# An antibody Fv against a Muribaculaceae serine acetyltransferase

The site on this serine acetyltransferase, from an unclassified Muribaculaceae bacterium, poses a mixed chemical problem. A strand with hydrophobic side chains and accessible backbone groups runs beside loops bearing prolines, aromatic rings and both kinds of charge, so an antibody must cover greasy surface without stranding polar groups. All structures and binding effects described here are computed, not measured.

The target sequence, possibly one domain of the enzyme, is MRDKLRVLLTDAHGFMEYRNKVYGLKYQWPKSKCLQCKYAFTLFRYNLNGYRDLVYYRVGLRCIKKLFKPTINCFLDVGEVEEGGCMFHHAFSTFINAEYIGKGCSFRNNTTIGNKISNGVLQRPRLEQHVFVGPNVVIIGGVTIGHHAVIGAGAVVSQDVPPYGVVVGNPARVIKINKPE

The starting Fv is VH: DVQLQESGPSLVKPSQTLSLTCSVTGDSITSDNWSWIRKFPGNRLEYMGYVDYKGSTYYNPSLKSRISITRDTSKNQYYLDLNSVTTEDTATYYCANYGGEYWGQGTLVTVSA VL: DIVLTQSPATLSVTPGNSVSLSCRASQSINNALHWYQQKSHESPRLLIKFATQLESGIPSRFSGSGSGTDFTLSINSVETEDFGMYFCQQVLKTIQTFGGGTKLEIK

Here is the predicted structure of the unmutated complex.
């Protein structure tokens, strides 16, 4: 029970840092656990960047889903989501079946991350930390998406992507390596 | 324009630590990721590792725990430390940005008793 | 580990002729391959990014092609300043690797 709360607060901290970066906010993580819980509940109550969907993935609070509905047709079937969490932007009709999702990854709508059976072996994508996944993306098979990669809108990814790589197209090709912001 | 300059000793004795400095001008080292690469006699290039813009490091497994890459953002410098060197570590050492657009001039380091 | 095999090891050419240099990867690297030139006593110079993208400031006589495992650097009408070493580099994996190089020399 306390381990699950710690993870949820660690996720909430990650969400605050992500939201500061994306929306230009200047929040600081409060030292008080009471204030930390209040912030986490705000994320949950309004489902900011899919925090509620992540909470349901981690702890399965089935009984409250009637009061606090998850995002419609947003599915997380992931072996591990790193503590610090992953974020969603209007992720309607988004299906995520991955081995691993690193902290700070973000997903947009109408995106499919799916497994593939190759030579009788089930292979699921692995996304490293801080990967940006655009809308209408397909990522399939036992690929590794390197940290800080950007998967452009509409890309179909069936091969590995290097760290900081920007990929577009079908099949996806690396068009540049990003510089840090 | 971005410029890189290696500095450090040209001769190191076996079992000592090889320490090099790369000075970066024309941009902040927090604006890119920065690599160390070496060229052995016989024209073989080896990628040693890099430090990213947040200070995280990534090392070639062949160098295992012998390598350390650090940086000082206030001096706009990053550093290579290679422990327990042998004559096989004799090479020209380059600093470069991660994308390969900018390289230092290289410094020959000889490991000899 | 991804091994890059460059061929030929040495290529002799008369200026004005065109040449092609080969780089073969031990496994698919998509288009994540760079080409460098290194002249004697100089640092490597980036020529081509991602198999086909000519780096700013590089003459248009240089071009790159290929994807997957087989890559080619082409030099149309070799000039005297083009002689030197040429290396390919895979940039797909976190720790990158280089080919063994091709020496371009005057015939």
């Amino acid at each position: 029970m306390r381990d699950k709360l710690r993870v949820l607060l660690t996720d909430a901290h990650g969400f605050m840092e992500y939201r500061n970066k994306v929306y230009g906010l200047k929040y600081q993580w409060p030292k008080s656990k009471c204030l930390q819980c209040k912030y986490a509940f705000t994320l949950f109550r309004y489902n900011l960047n899919g925090y509620r969907d992540l909470v349901y993935y981690r702890v399965g609070l089935r009984c409250i889903k009637k009061l606090f509905k998850p995002t419609i047709n947003c599915f997380l079937d992931v072996g591990e989501v790193e503590e610090g969490g992953c974020m969603f932007h209007h992720a309607f009709s988004t299906f995520i079946n991955a081995e691993y999702i690193g902290k700070g990854c973000s997903f947009r709508n109408n995106t499919t991350i799916g497994n593939k059976i190759s030579n009788g072996v089930l292979q699921r994508p692995r996304l490293e930390q801080h990967v940006f996944v655009g809308p209408n993306v397909v990522i399939i098979g036992g690929v590794t998406i390197g940290h800080h990669a950007v998967i452009g809108a509409g890309a179909v990814v069936s091969q590995d992507v290097p760290p900081y790589g920007v990929v577009v197209g079908n099949p996806a090709r690396v068009i540049k390596i990003n510089k840090p912001e | 324009d971005v410029q890189l300059q290696e500095s450090g000793p040209s001769l190191v004795k076996p079992s000592q630590t090889l320490s090099l400095t790369c000075s970066v001008t024309g941009d902040s080292i927090t604006s890119d990721n920065w690599s160390w690469i070496r060229k052995f006699p016989g024209n073989r290039l080896e990628y040693m590792g890099y430090v990213d813009y947040k200070g995280s490091t990534y090392y070639n497994p062949s160098l295992k725990s012998r390598i350390s890459i650090t940086r000082d953002t206030s001096k706009n410098q990053y550093y290579l430390d290679l422990n327990s060197v042998t004559t096989e570590d004799t090479a020209t050492y380059y600093c470069a940005n991660y994308g390969g657009e900018y390289w230092g001039q290289g410094t020959l380091v000889t490991v000899s008793a | 580990d991804i091994v890059l095999t460059q061929s030929p090891a040495t290529l002799s050419v008369t200026p004005g002729n065109s040449v092609s240099l080969s780089c073969r990867a031990s496994q698919s690297i998509n288009n994540a391959l760079h080409w460098y030139q290194q002249k004697s006593h100089e640092s490597p110079r980036l020529l081509i990014k991602f198999a086909t993208q000519l780096e700013s400031g590089i003459p248009s006589r240089f071009s790159g092609s290929g994807s997957g495992t087989d890559f080619t650097l082409s030099i149309n009408s070799v000039e005297t300043e083009d002689f030197g070493m040429y290396f390919c580099q895979q940039v797909l994996k976190t720790i990158q690797t280089f080919g063994g190089g091709t020496k371009l020399e005057i015939k």

Numbering is sequential along each chain. Each candidate is built on, and compared with, the best design so far, called the working design.

## Heavy CDR3 and the target strand

The first candidate combines heavy Tyr50 to Trp, Tyr98 to Gly and Glu101 to His with light Phe50 to Leu, and the prediction suggests much poorer binding. Originally, light Phe50 lies along target Val174 to Ile177, heavy Tyr98 rests on target Ile177, heavy Glu101 pairs with target Lys179, and heavy Tyr50 grazes target His147 and Pro163. The mutant has no reliable placement. Losing two contacting rings and a salt bridge is plausibly costly, but no single mutation can be blamed.

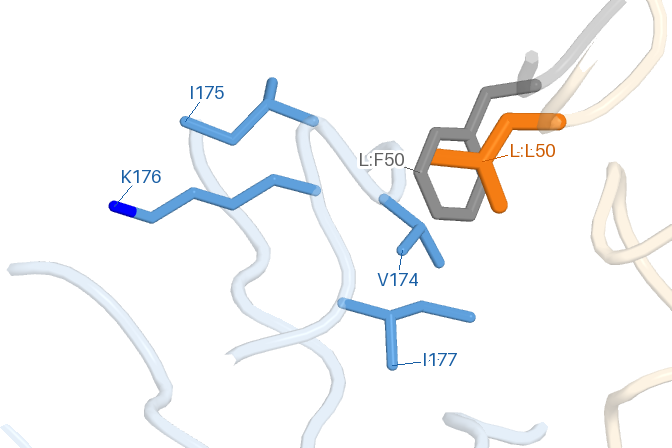
Light Phe50 to Leu beside target Val174 to Ile177, with the old side chain gray, the new one orange and the target's residues blue. Each close-up shows one of several predicted models, with close polar atoms joined by dashes; the text counts only contacts that most of the models share.

With heavy Gly99 to Thr, the binder is predicted to underperform the working design. The glycine has no steady target contact, and the mutant's placement is uncertain, so contacts offer no explanation.

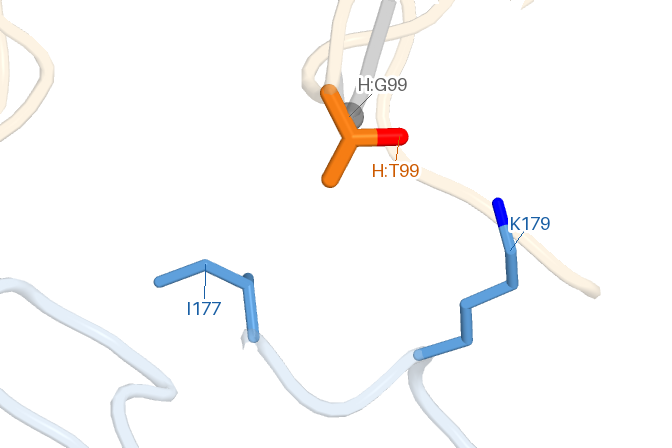
Heavy Gly99 to Thr with target Ile177 and Lys179.

## Light CDR1 and the charged flank

For light Asn30 to Thr, the computed result is much poorer binding. The asparagine lies against target Gln159 and hydrogen bonds to target Arg173, while the mutant finds no convincing pose. The shorter threonine may be unable to replace that bond in this setting.

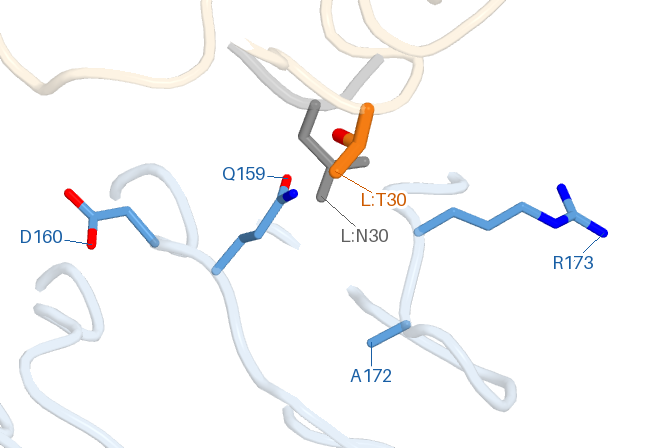
Light Asn30 to Thr with target Gln159, Asp160, Ala172 and Arg173.

If we introduce light Asn31 to Phe, we expect far looser binding. The asparagine hydrogen bonds to the backbone of target Val174, which a phenyl ring cannot do, and the mutant cannot be placed with confidence.

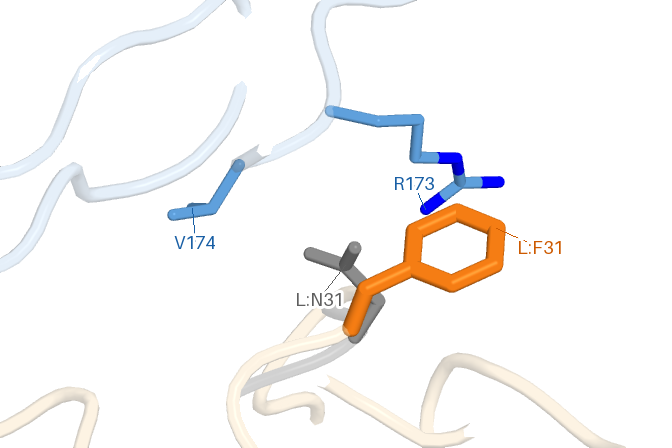
Light Asn31 to Phe, laid onto the earlier pose, with target Arg173 and Val174.

With heavy Asn97 to Glu, predicted binding is about steady. The asparagine only brushes target Lys179, whereas glutamate forms a salt bridge with it. Heavy Asp32 and Glu101 already serve that lysine, so a third carboxylate may merely repay the cost of shedding its water. The mutation is not kept.

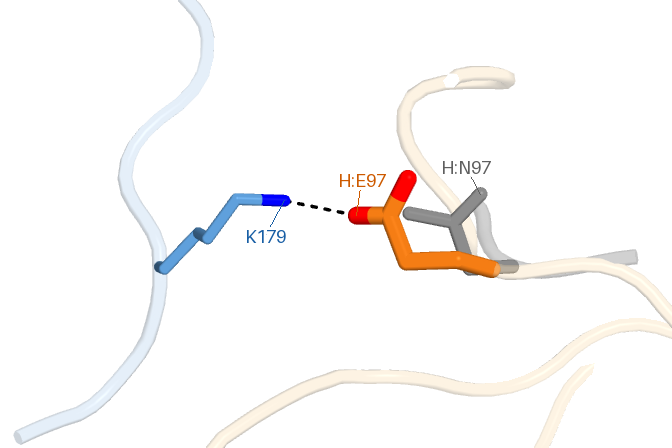
Heavy Asn97 to Glu with target Lys179.

Modelling light Asn31 to Leu suggests much poorer binding, again without a reliable pose. Leucine is near asparagine in size but cannot bond to the backbone of target Val174. Together with the phenylalanine result, this points to lost polarity more than excess bulk.

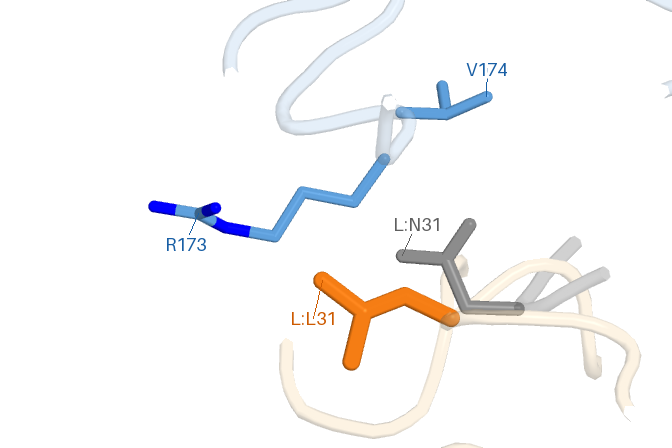
Light Asn31 to Leu with target Arg173 and Val174.

## The CDR3 loops and their neighbours

The candidate with light Ile95 to Pro is predicted to outbind the working design, and replaces it. Neither residue touches the target steadily. Elsewhere, heavy Tyr50 and Tyr98 gain packing against target Tyr164, although heavy Tyr53 loses its hydrogen bond to target His148 and heavy Lys54 approaches the like-charged target Lys21. Proline is common at this point in light CDR3, and may act indirectly by setting the loop's shape.

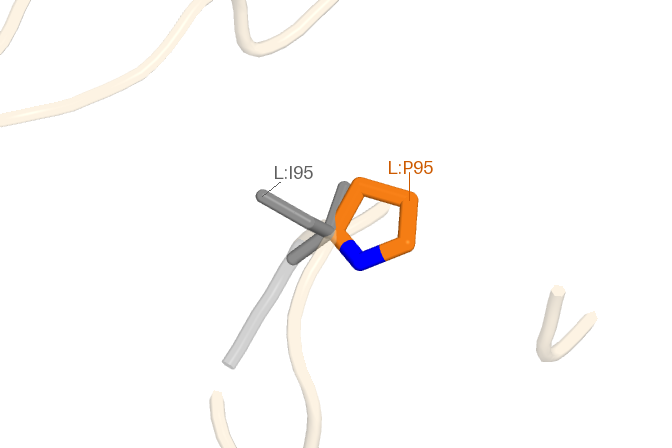
Light Ile95 to Pro, with no target residue close enough to draw.

For heavy Lys54 to Ser, Ser56 to Asn and Gly99 to Thr, together with light Pro95 back to Ile, the computed result is little change in binding. Heavy Ser54 removes the like-charge approach to target Lys21, and heavy Thr99 meets target Ile177, while heavy 56 and light 95 still lack steady contacts. Heavy Glu101 regains a salt bridge to target Lys179, but light Asn30 loses a bond to the backbone of target Asp160. Gains and losses may cancel, and the working design stays.

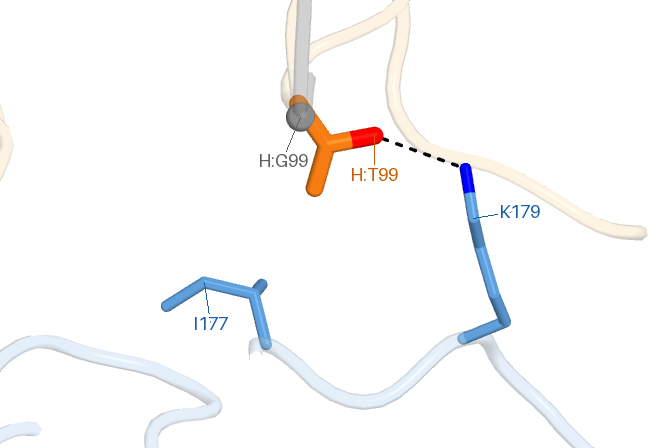
Heavy Gly99 to Thr with target Ile177 and Lys179.

If we introduce heavy Gly99 to Thr alone, now alongside light Pro95, we expect far looser binding. A glycine without steady contacts again gives way to a mutant of uncertain placement. The tolerance seen in the preceding candidate therefore seems to depend on the accompanying mutations.

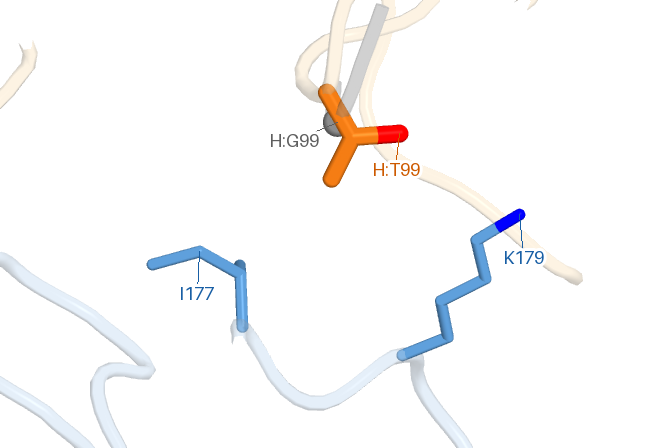
Heavy Gly99 to Thr, alongside light Pro95, with target Ile177 and Lys179.

With light Asn30 to Thr on this same design, predicted binding worsens sharply. Here the asparagine contacts target Gln159 and bonds to the backbone of target Asp160, and the mutant has no dependable pose. Once more, an uncompensated hydrogen bond may be the cost.

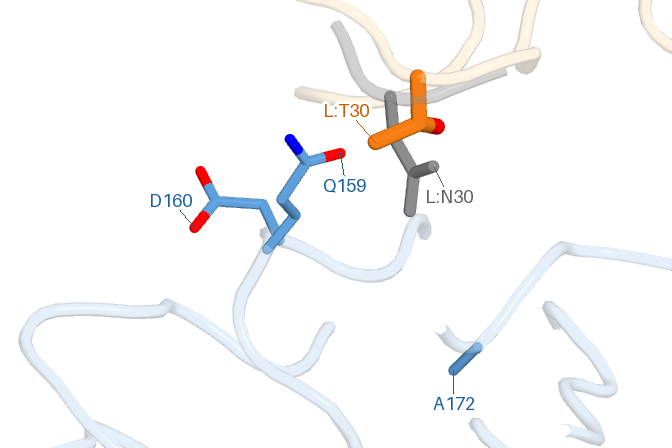
Light Asn30 to Thr with target Gln159, Asp160 and Ala172.

## The rim of the interface

Modelling heavy Tyr58 to Leu suggests poorer binding. Tyrosine rests against target His147, which leucine scarcely reaches. A long, flat side chain probably covers the imidazole better than a short, branched one.

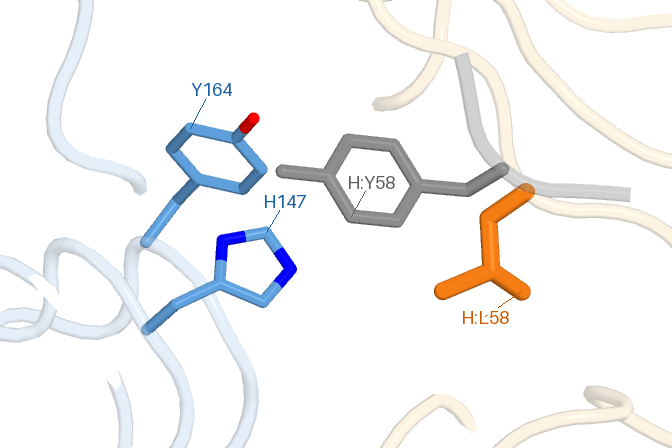
Heavy Tyr58 to Leu with target His147 and Tyr164.

The candidate with heavy Ser31 to Arg and Asp32 to Asn, plus light Asn31 to Phe and Val91 to Leu, is predicted to fall far short of the working design. Heavy Ser31 only skims target Lys179 and Pro180, and light Val91 skims target Pro162. More substantially, heavy Asp32 pairs with target Lys179, and light Asn31 lies against target Arg173 and Val174, bonding to the latter's backbone. No reliable pose remains. The phenylalanine, damaging alone earlier, could suffice, and a more positive surface beside the lysine may add to the loss.

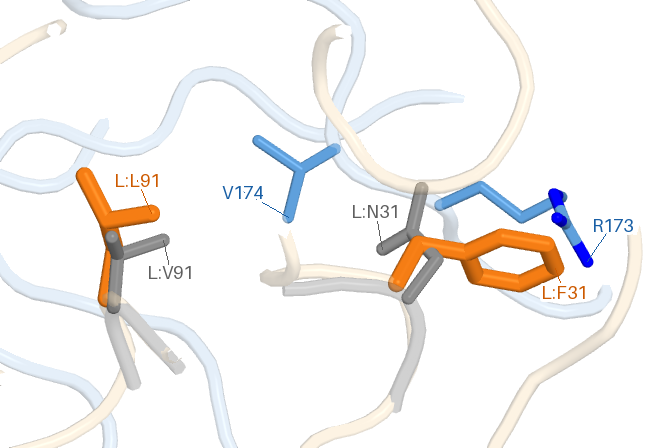
Light Asn31 to Phe and Val91 to Leu, laid onto the earlier pose, with target Arg173 and Val174.

For heavy Tyr53 to Phe with light Asn30 to Thr, Leu92 to Ile and Gln96 to Trp, the computed result is improved binding, and all four enter the working design. Heavy Phe53 keeps the packing on target Tyr164 and Pro180 and adds His148. Light Thr30 retains target Gln159 but lacks the backbone bond to Asp160. Light Ile92 keeps target Asp160 while releasing Val161 and Pro162, and light Trp96 just reaches Pro162, where glutamine made no steady contact.

Elsewhere, heavy Asn33 meets target Pro180, heavy Asp52 meets target Tyr164, and heavy Tyr98 bonds to the backbone of target Pro163. Packing is lost between heavy Tyr50 and target Tyr164, heavy Tyr58 and target His147, and light Asn31 and target Val174. This reseating may explain why light Thr30 is now tolerated, but no one mutation earns the credit.

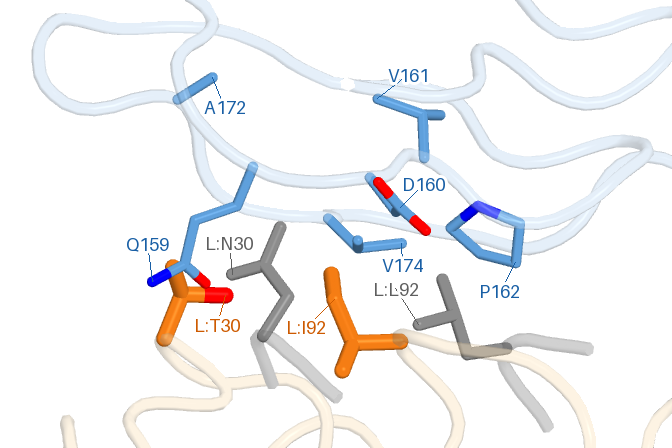
Light Leu92 to Ile and Asn30 to Thr with target Gln159 to Pro162, Ala172 and Val174.

## Heavy CDR3 and CDR2

If we introduce heavy Gly99 to Thr here, we expect looser binding. Unlike glycine, threonine contacts target Ile177 and hydrogen bonds to target Lys179, but light Gln53 loses its bond to the backbone of target Ile175. The added side chain may nudge the Fv off the strand, at a cost that varies with its surroundings.

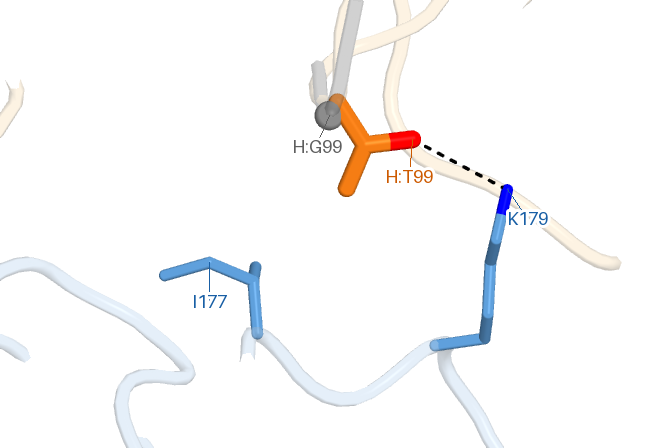
Heavy Gly99 to Thr with target Ile177 and Lys179.

With heavy Glu101 to Val, predicted binding worsens sharply. Glutamate forms a salt bridge with target Lys179 that valine cannot replace, and the mutant has no trustworthy pose. Removing a charge partner here appears to matter far more than adding one did.

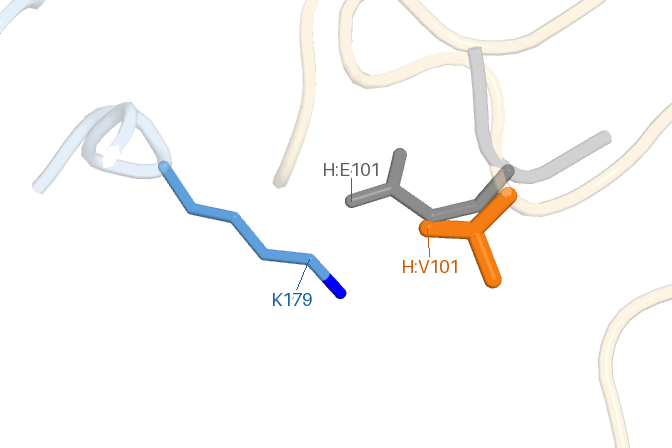
Heavy Glu101 to Val with target Lys179.

Modelling heavy Ser56 to Ile suggests better binding, and the mutation is kept. Neither side chain touches the target steadily, so direct contacts do not explain the gain.

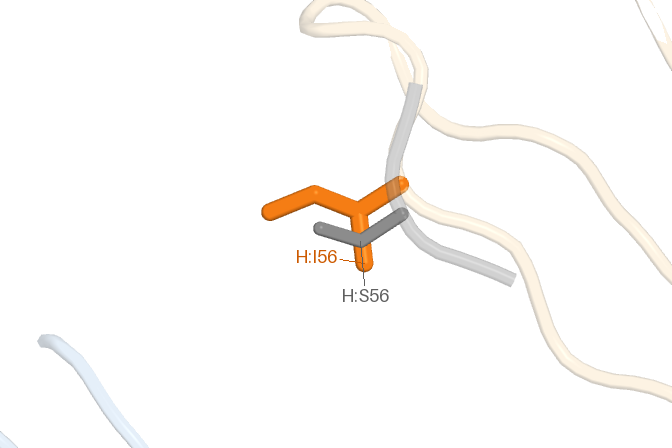
Heavy Ser56 to Ile, with no target residue close enough to draw.

## What the target asks of a binder

The best design carries heavy Phe53 and Ile56 with light Thr30, Ile92, Pro95 and Trp96. It is predicted to bind far better than the starting Fv, with a moderately confident interface.

Its sequence is VH: DVQLQESGPSLVKPSQTLSLTCSVTGDSITSDNWSWIRKFPGNRLEYMGYVDFKGITYYNPSLKSRISITRDTSKNQYYLDLNSVTTEDTATYYCANYGGEYWGQGTLVTVSA VL: DIVLTQSPATLSVTPGNSVSLSCRASQSITNALHWYQQKSHESPRLLIKFATQLESGIPSRFSGSGSGTDFTLSINSVETEDFGMYFCQQVIKTPWTFGGGTKLEIK

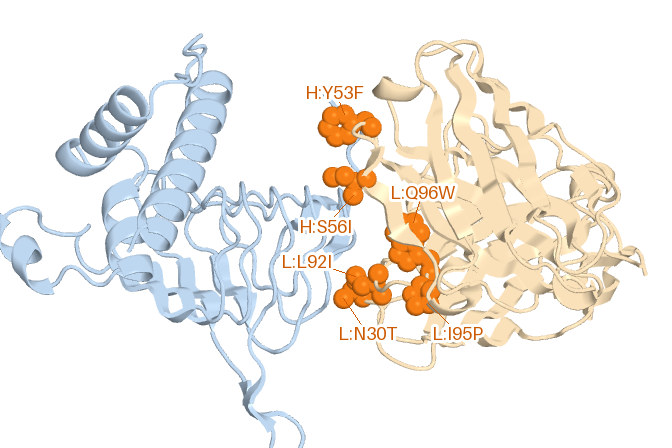
The whole final complex, with the target pale blue, the binder pale orange and side chains that differ from the start as orange spheres.

Along the target strand, the predictions favor an aromatic ring at light 50 over Val174 to Ile177, flanked by the amides of light Asn31 and Gln53, which bond to the backbone. Around target Pro163, Tyr164 and Pro180 they favor the rings of heavy Phe53 and Tyr98, supported by polar heavy Asn33 and Asp52. Target His147 suits tyrosine, with heavy Tyr50 bonding to it in the final model, while light Ser28, Thr30 and Ile92 cover target Gln159 and Asp160.

Near target Lys179, the predictions favor acids at heavy 32 and 101, although only Asp32 shows a salt bridge in the final model and a third acid adds nothing evident. Away from direct contact, they favor light Pro95 and heavy Ile56. They disfavor hydrophobic residues at light 31, valine at heavy 101, leucine at heavy 58, and threonine introduced alone at heavy 99 or light 30.